Side-chain preferences of a minibinder against Xylella fastidiosa ribonuclease 3

The starting design was a 68-residue minibinder that laid its first and third helices against a largely helical face of the RNase III domain of ribonuclease 3 from Xylella fastidiosa. All structures and outcomes here were computed, so each verdict reflects a predicted interface and not a measured affinity.

Target sequence: ASDYQQRIGYVFTDPSLLLQALRHRSAGTPHNERLEFLGDSVVNLLIAEALFQRWPRADEGALTRARSELVRETSLASIARTMQLGEQLILGPGELKSGGHRRDSILADAVEAVIAAIYLDAD

Starting binder: SEAEKAYYKKQARILLVLFPGAREYIERKIKESPSLKDIDINDLSDEKLVYLAFDHMYEEAERLLAQE

Co-folded model of the target and the binder:
Amino acid sequence: ASDYQQRIGYVFTDPSLLLQALRHRSAGTPHNERLEFLGDSVVNLLIAEALFQRWPRADEGALTRARSELVRETSLASIARTMQLGEQLILGPGELKSGGHRRDSILADAVEAVIAAIYLDAD
Amino acid sequence: SEAEKAYYKKQARILLVLFPGAREYIERKIKESPSLKDIDINDLSDEKLVYLAFDHMYEEAERLLAQE
């Protein structure tokens, strides 16, 4: 886990935030669902603001489509795979056996949780 | 201000996770810039990192919108 923060380019002041972000609910508490909730908002706000400022003539539909393509589940799962996040997830035995470390939904949620962890830690 | 610097730090760290290709993009832009070409990406200010990471994001967004 500590080596992994080098790969994401952020070294945590509180490493427990990273561990929580990587823990699926199947592996007990503290799991990442509250962090995923926060991370969803952080990602959408940051992207929406940037698109709004960059393309002042684009209509709302175009902005919504661009944001959605950048941050939809498959895009976030692809990000997770590029970061080799699946190998770092903390999954319960049943979830691991069923291939949870490769599942798009679990991978996407973990990316959002990691972003929330960075958001909270980077002060 | 301190608040602005803290905000750029958060943005930079988040953007590098959200856009894994941004690091390679930024390294290429550094090499292409006469004023930056000898600078390591790890020595860039957080504000500059945010600017370049968003530049990468804008290129990706333009590609996606053009497919519509």

From binder helix 1, I14, L15 and L18 met a hydrophobic surface formed by target V43, L46, I47, I115 and Y119. Helix 3 ran past target A50, R54 and W55 toward R65 and E69. Each variant was made from the best design so far, the incumbent, and compared with it. Mutations always refer to the binder.

1. I14V shortened a helix 1 isoleucine that lay against target L46, I115 and Y119. The mutation was predicted to weaken binding and was not kept. No reliable pose emerged, so poorer filling of the hydrophobic surface could only be inferred.

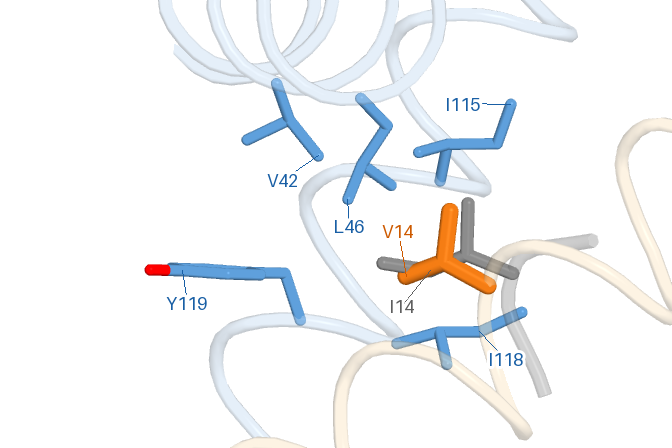
I14V near target L46, I115 and Y119, with the old side chain in gray, the new one in orange and target residues in blue. In every panel, a dashed line is a polar contact in that particular model; the description keeps to bonds found in a majority of the models.

2. A6V enlarged a helix 1 alanine that had no consistent contact with the target. Predicted to be beneficial, this variant became the incumbent. The valine reached target D123, probably extending the interface onto a loop that alanine was too short to engage.

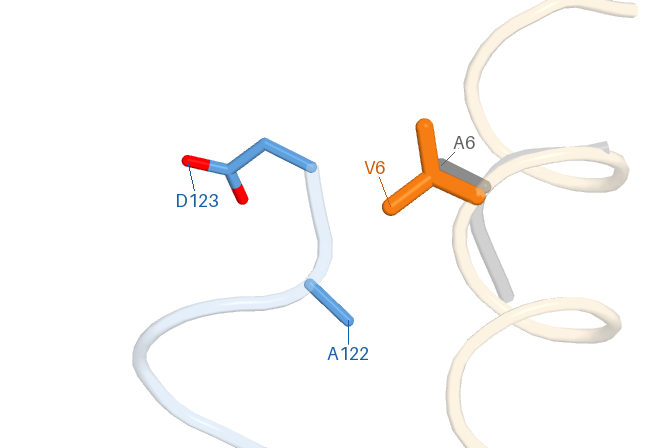
A6V beside target A122 and D123.

3. I14V was tried again with V6 present, where the isoleucine touched target I115, I118 and Y119. It was predicted to be strongly deleterious, and I14 stayed. The complex again could not be modelled with confidence, but both results suggested that this site needed the full bulk of isoleucine.

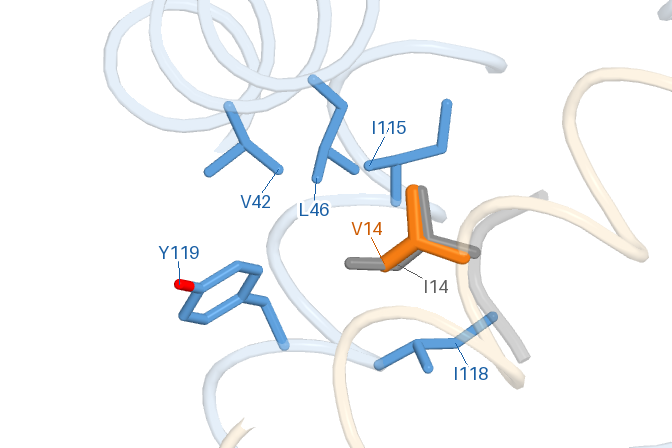
I14V among target L46, I115, I118 and Y119.

4. Y58A removed a helix 3 ring that rested on target A50, R54 and W55 and hydrogen-bonded to the A50 backbone. Binding was predicted to weaken, and the variant was set aside. Alanine touched only W55, while target R54 exchanged its salt-bridge partner from binder E62 to D55. Reduced nonpolar coverage was the likely cost.

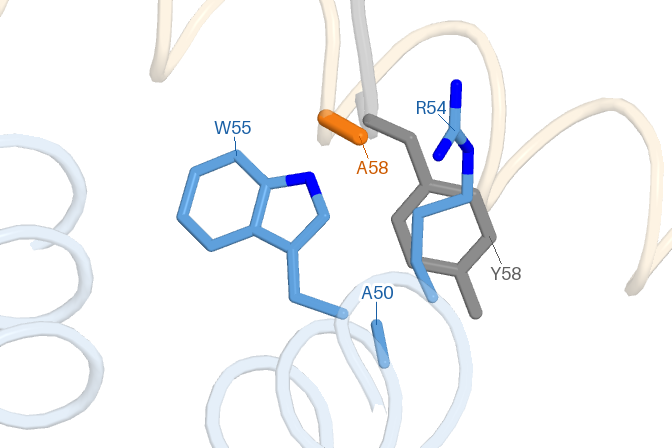
Y58A with target A50, R54 and W55.

5. In helix 3, E62V replaced a glutamate that formed a salt bridge with target R54 and leaned on W55. The prediction was for much weaker binding, so E62 remained. With no dependable pose, contacts offered no explanation. A short, β-branched side chain may have suited both the helix and this partly polar site poorly.

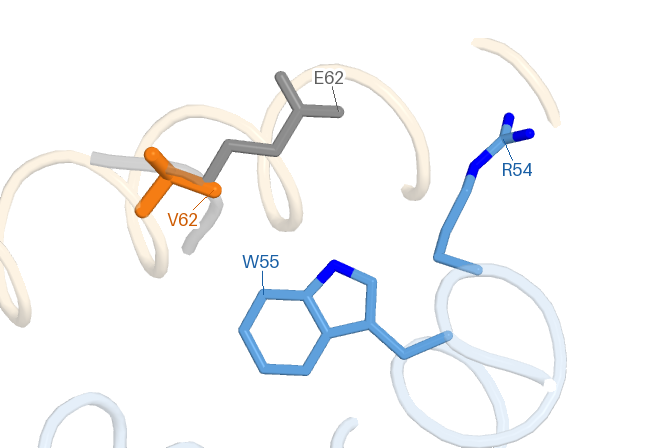
E62V next to target R54 and W55.

6. L18A truncated a helix 1 leucine nestled among target V43, I47 and I115. It was predicted to weaken binding greatly and was discarded. The binder could not be placed reliably, plausibly because alanine left a hydrophobic hollow unfilled.

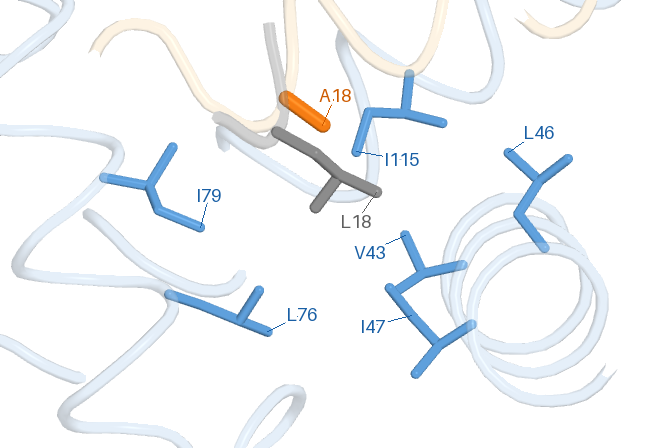
L18A amid target V43, I47, I79 and I115.

7. F54R put arginine in place of a helix 3 phenylalanine that contacted target L46 and A50. The mutation was predicted to strengthen binding greatly and joined A6V in the incumbent. Binder R54 still lay against A50, but now formed a salt bridge with target E49 and a hydrogen bond with Q53. Arginine probably suited this border by offering a nonpolar stem and a charged tip. Elsewhere, binder Y7, V17 and F19 gained packing, while M57 and A61 lost some.

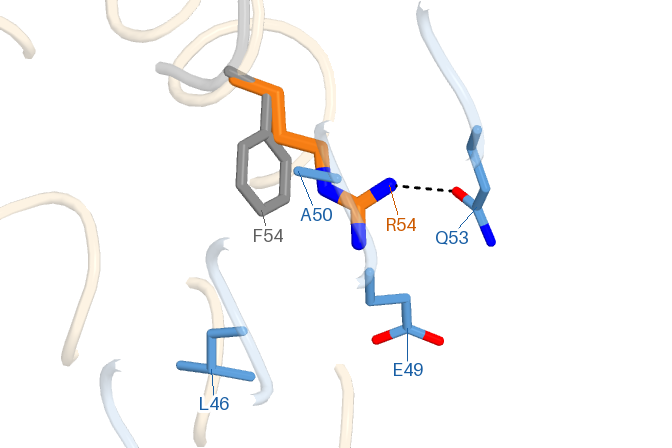
F54R with target L46, E49, A50 and Q53.

8. Y58L exchanged the tyrosine covering target A50, R54 and W55 for leucine. The predicted effect was neutral, leaving the incumbent unchanged. Leucine kept contact with target R54 and W55 but lost the A50 backbone hydrogen bond, and binder D55 again took over the salt bridge from E62. The hydrogen bond thus seemed dispensable when enough hydrophobic bulk remained.

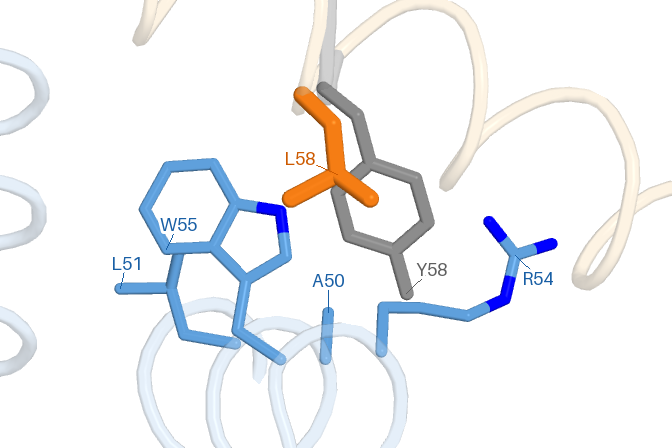
Y58L beside target A50, L51, R54 and W55.

9. Y58A was repeated in the F54R background, where the tyrosine still bonded to the target A50 backbone and touched target R54 and W55. It was predicted to be deleterious and was dropped. Alanine stayed in contact with the latter two residues, but binder R54 lost its salt bridge to target E49. Comparison with leucine suggested that a large side chain here helped seat helix 3.

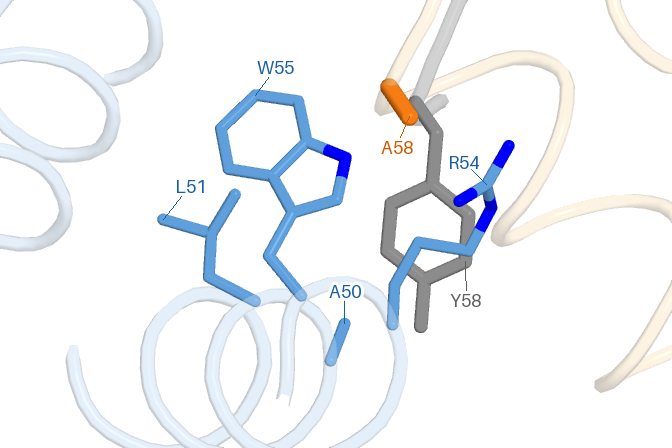
Y58A beside target A50, L51, R54 and W55.

10. E68D shortened the binder's C-terminal glutamate, which sat near the similarly charged target E69. Predicted binding was essentially unchanged, and the mutation was not adopted. Aspartate made no persistent contact, suggesting that any repulsion at this loop position had cost little.

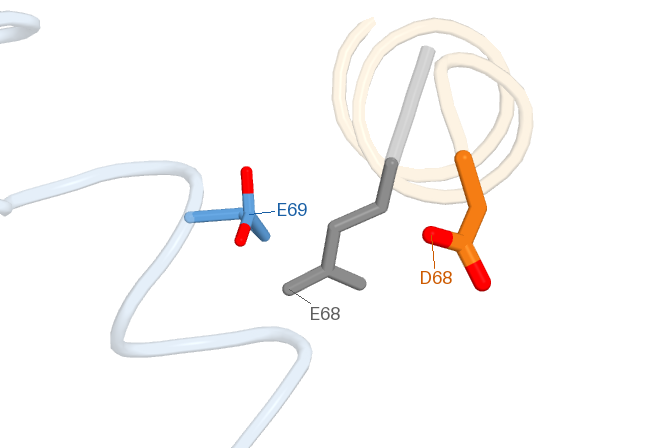
E68D near target E69.

11. Q11Y introduced an aromatic ring in helix 1, where glutamine had touched target L46. This was predicted to weaken binding, so Q11 was retained. Tyrosine preserved that contact and added a hydrogen bond to the L46 backbone. However, binder I14 and V17 lost target I118, and binder K10 lost its bond to the target A122 backbone. Accommodating the ring may have displaced its neighbors.

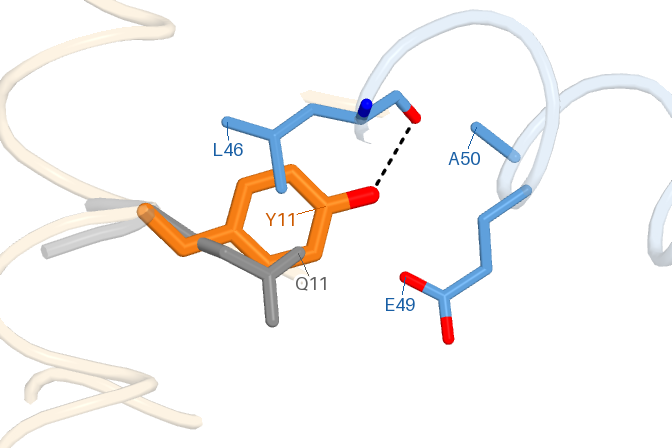
Q11Y with target L46, E49 and A50.

12. E62R reversed the charge of the glutamate that paired with target R54 and lay against W55. The reversal was predicted to be neutral and was not carried forward. Arginine maintained the W55 contact despite bringing a positive charge near target R54. The salt bridge therefore appeared inessential, and the valine penalty more likely reflected side-chain length or helix propensity.

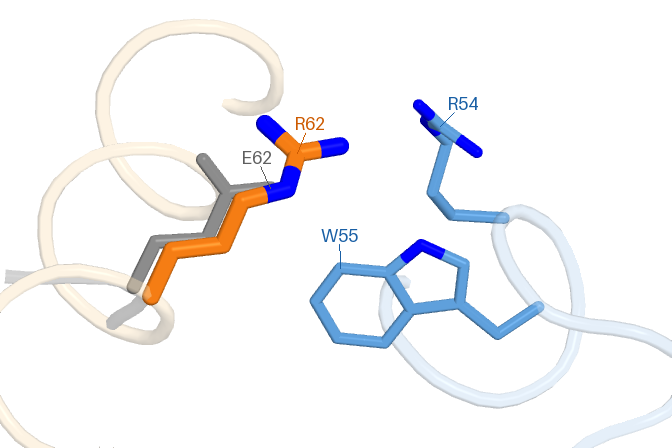
E62R next to target R54 and W55.

13. K9H altered a helix 1 lysine that touched target A122 and hydrogen-bonded to the D123 backbone. With little change in predicted binding, the incumbent stood. Histidine retained only the A122 contact, implying that this peripheral hydrogen bond contributed little.

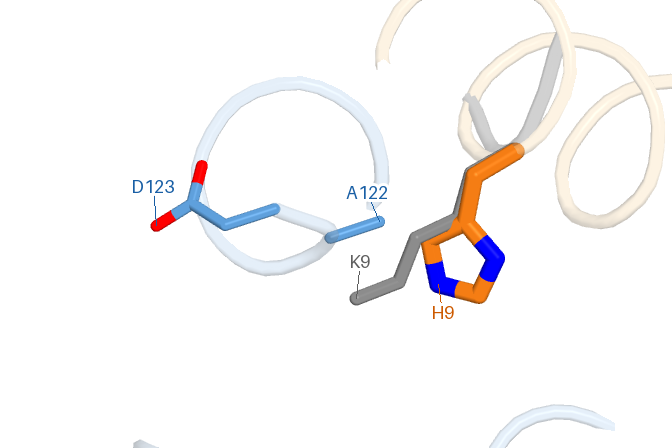
K9H beside target A122 and D123.

14. K10M removed the charge from a helix 1 lysine that lay along target Y119 and A122 and hydrogen-bonded to the backbone of each. The variant was predicted to be deleterious and was rejected. Methionine contacted target L46 and Y119 but made neither bond, and binder K9 also lost its bond to target D123. The lysine's amino group probably secured backbone carbonyls where the target helix gave way to a loop.

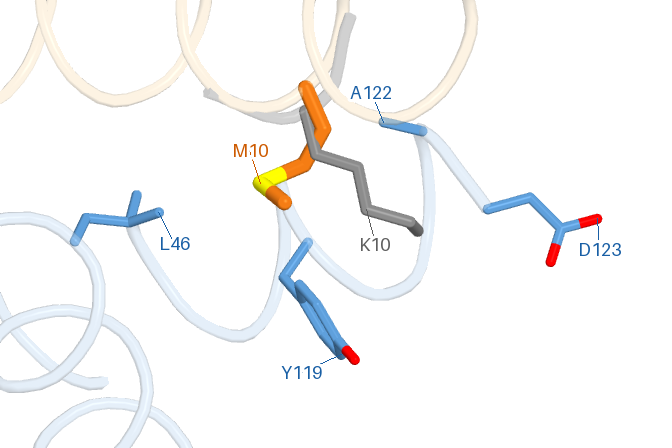
K10M among target L46, Y119, A122 and D123.

15. L18K substituted lysine for the leucine now resting on target V43 and I115. Binding was predicted to weaken sharply, and leucine was kept. Lysine touched only I115, and a new salt bridge between binder E68 and target R65 did not compensate. Burying a charge among hydrocarbon side chains was probably costly. Together with L18A, this pointed to a need for both size and hydrophobicity.

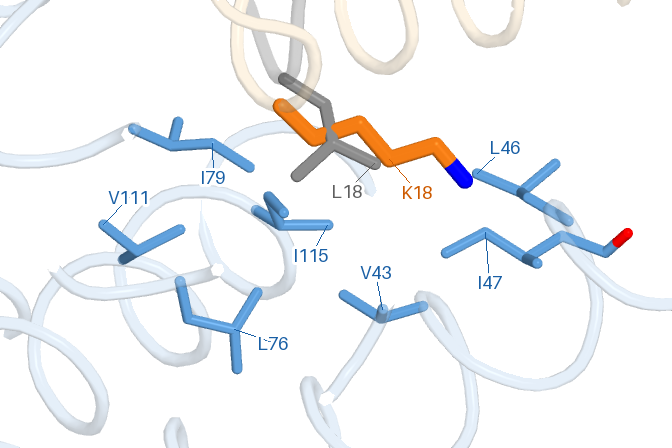
L18K amid target V43, I47, V111 and I115.

16. L65K placed lysine near the end of helix 3, where leucine contacted target R65, A66 and E69. It was predicted to be neutral and was not retained. The lysine had no lasting contact with the target, so packing at this end apparently mattered little.

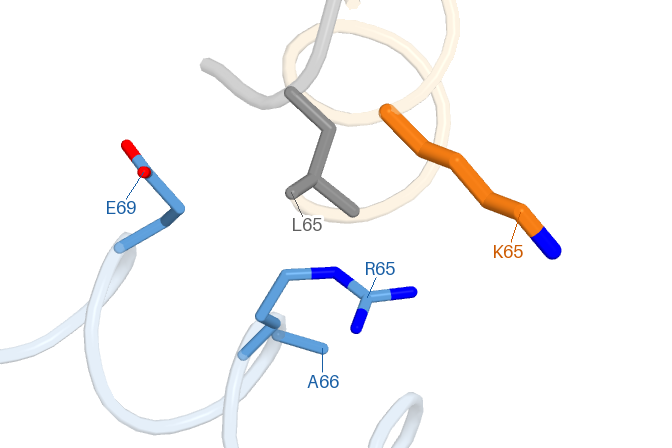
L65K near target R65, A66 and E69.

17. V6L lengthened the helix 1 valine that touched target D123. Binding was predicted neither to strengthen nor to weaken appreciably, and V6 stayed. Leucine reached the same residue, suggesting that extra length added nothing once the gap was bridged.

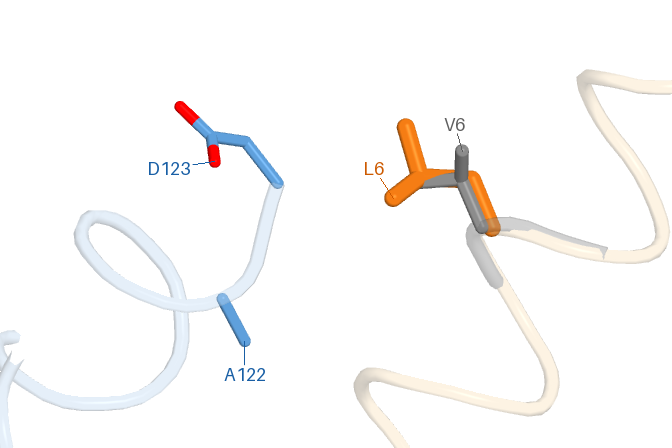
V6L beside target A122 and D123.

18. E68F replaced the terminal glutamate near target E69 with phenylalanine. The prediction was again neutral, and the incumbent held. The ring lay against target R65, and binder A61 and L65 gained contact with target W55, while binder V17 and F19 lost hydrophobic contacts. These shifts may have cancelled, although E68D also suggested a tolerant position.

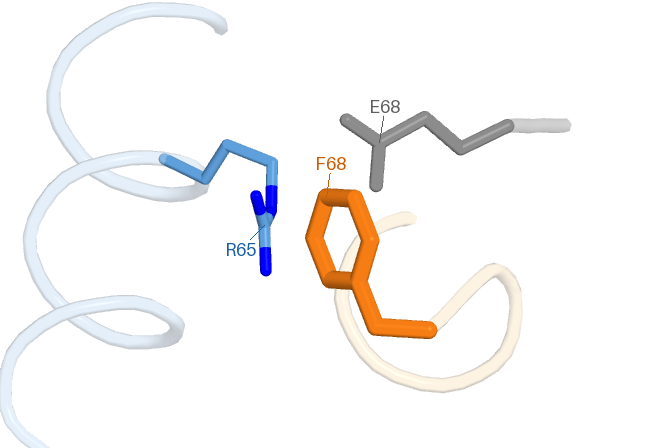
E68F near target R65, with the old binder laid onto the new pose.

The best design overall carried A6V and F54R. Its interface was modelled with confidence, and it was predicted to bind much more strongly than the starting design.

Final binder: SEAEKVYYKKQARILLVLFPGAREYIERKIKESPSLKDIDINDLSDEKLVYLARDHMYEEAERLLAQE

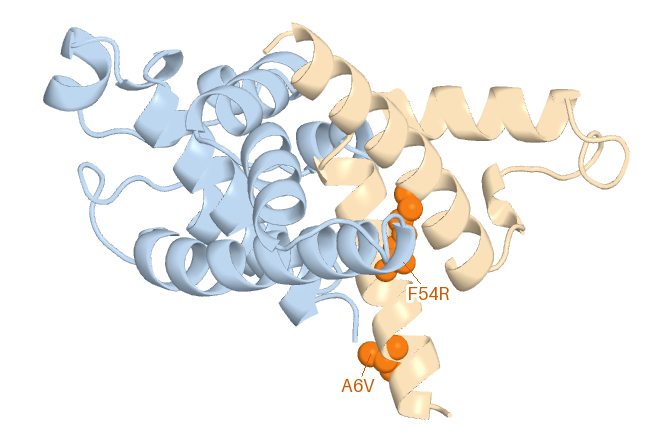
The whole final complex, with the target in pale blue, the binder in pale orange and the side chains changed by A6V and F54R as orange spheres.

Taken together, the predictions favored a binder that filled the hydrophobic surface around target V43, L46 and I115 with full-sized aliphatic side chains, I14 and L18. Around that center they favored lysine at binder position 10 for the target backbone, arginine at 54 for target E49 and Q53, and valine or leucine at 6 to reach target D123. Beside target W55, they preferred a bulky residue at binder position 58 and a long one, of either charge, at 62. Binder positions 9, 65 and 68 tolerated the substitutions tried. The changes to avoid, by these predictions, were shrinking 14 or 18, placing lysine at 18, reducing 58 to alanine, and introducing methionine at 10, tyrosine at 11 or valine at 62.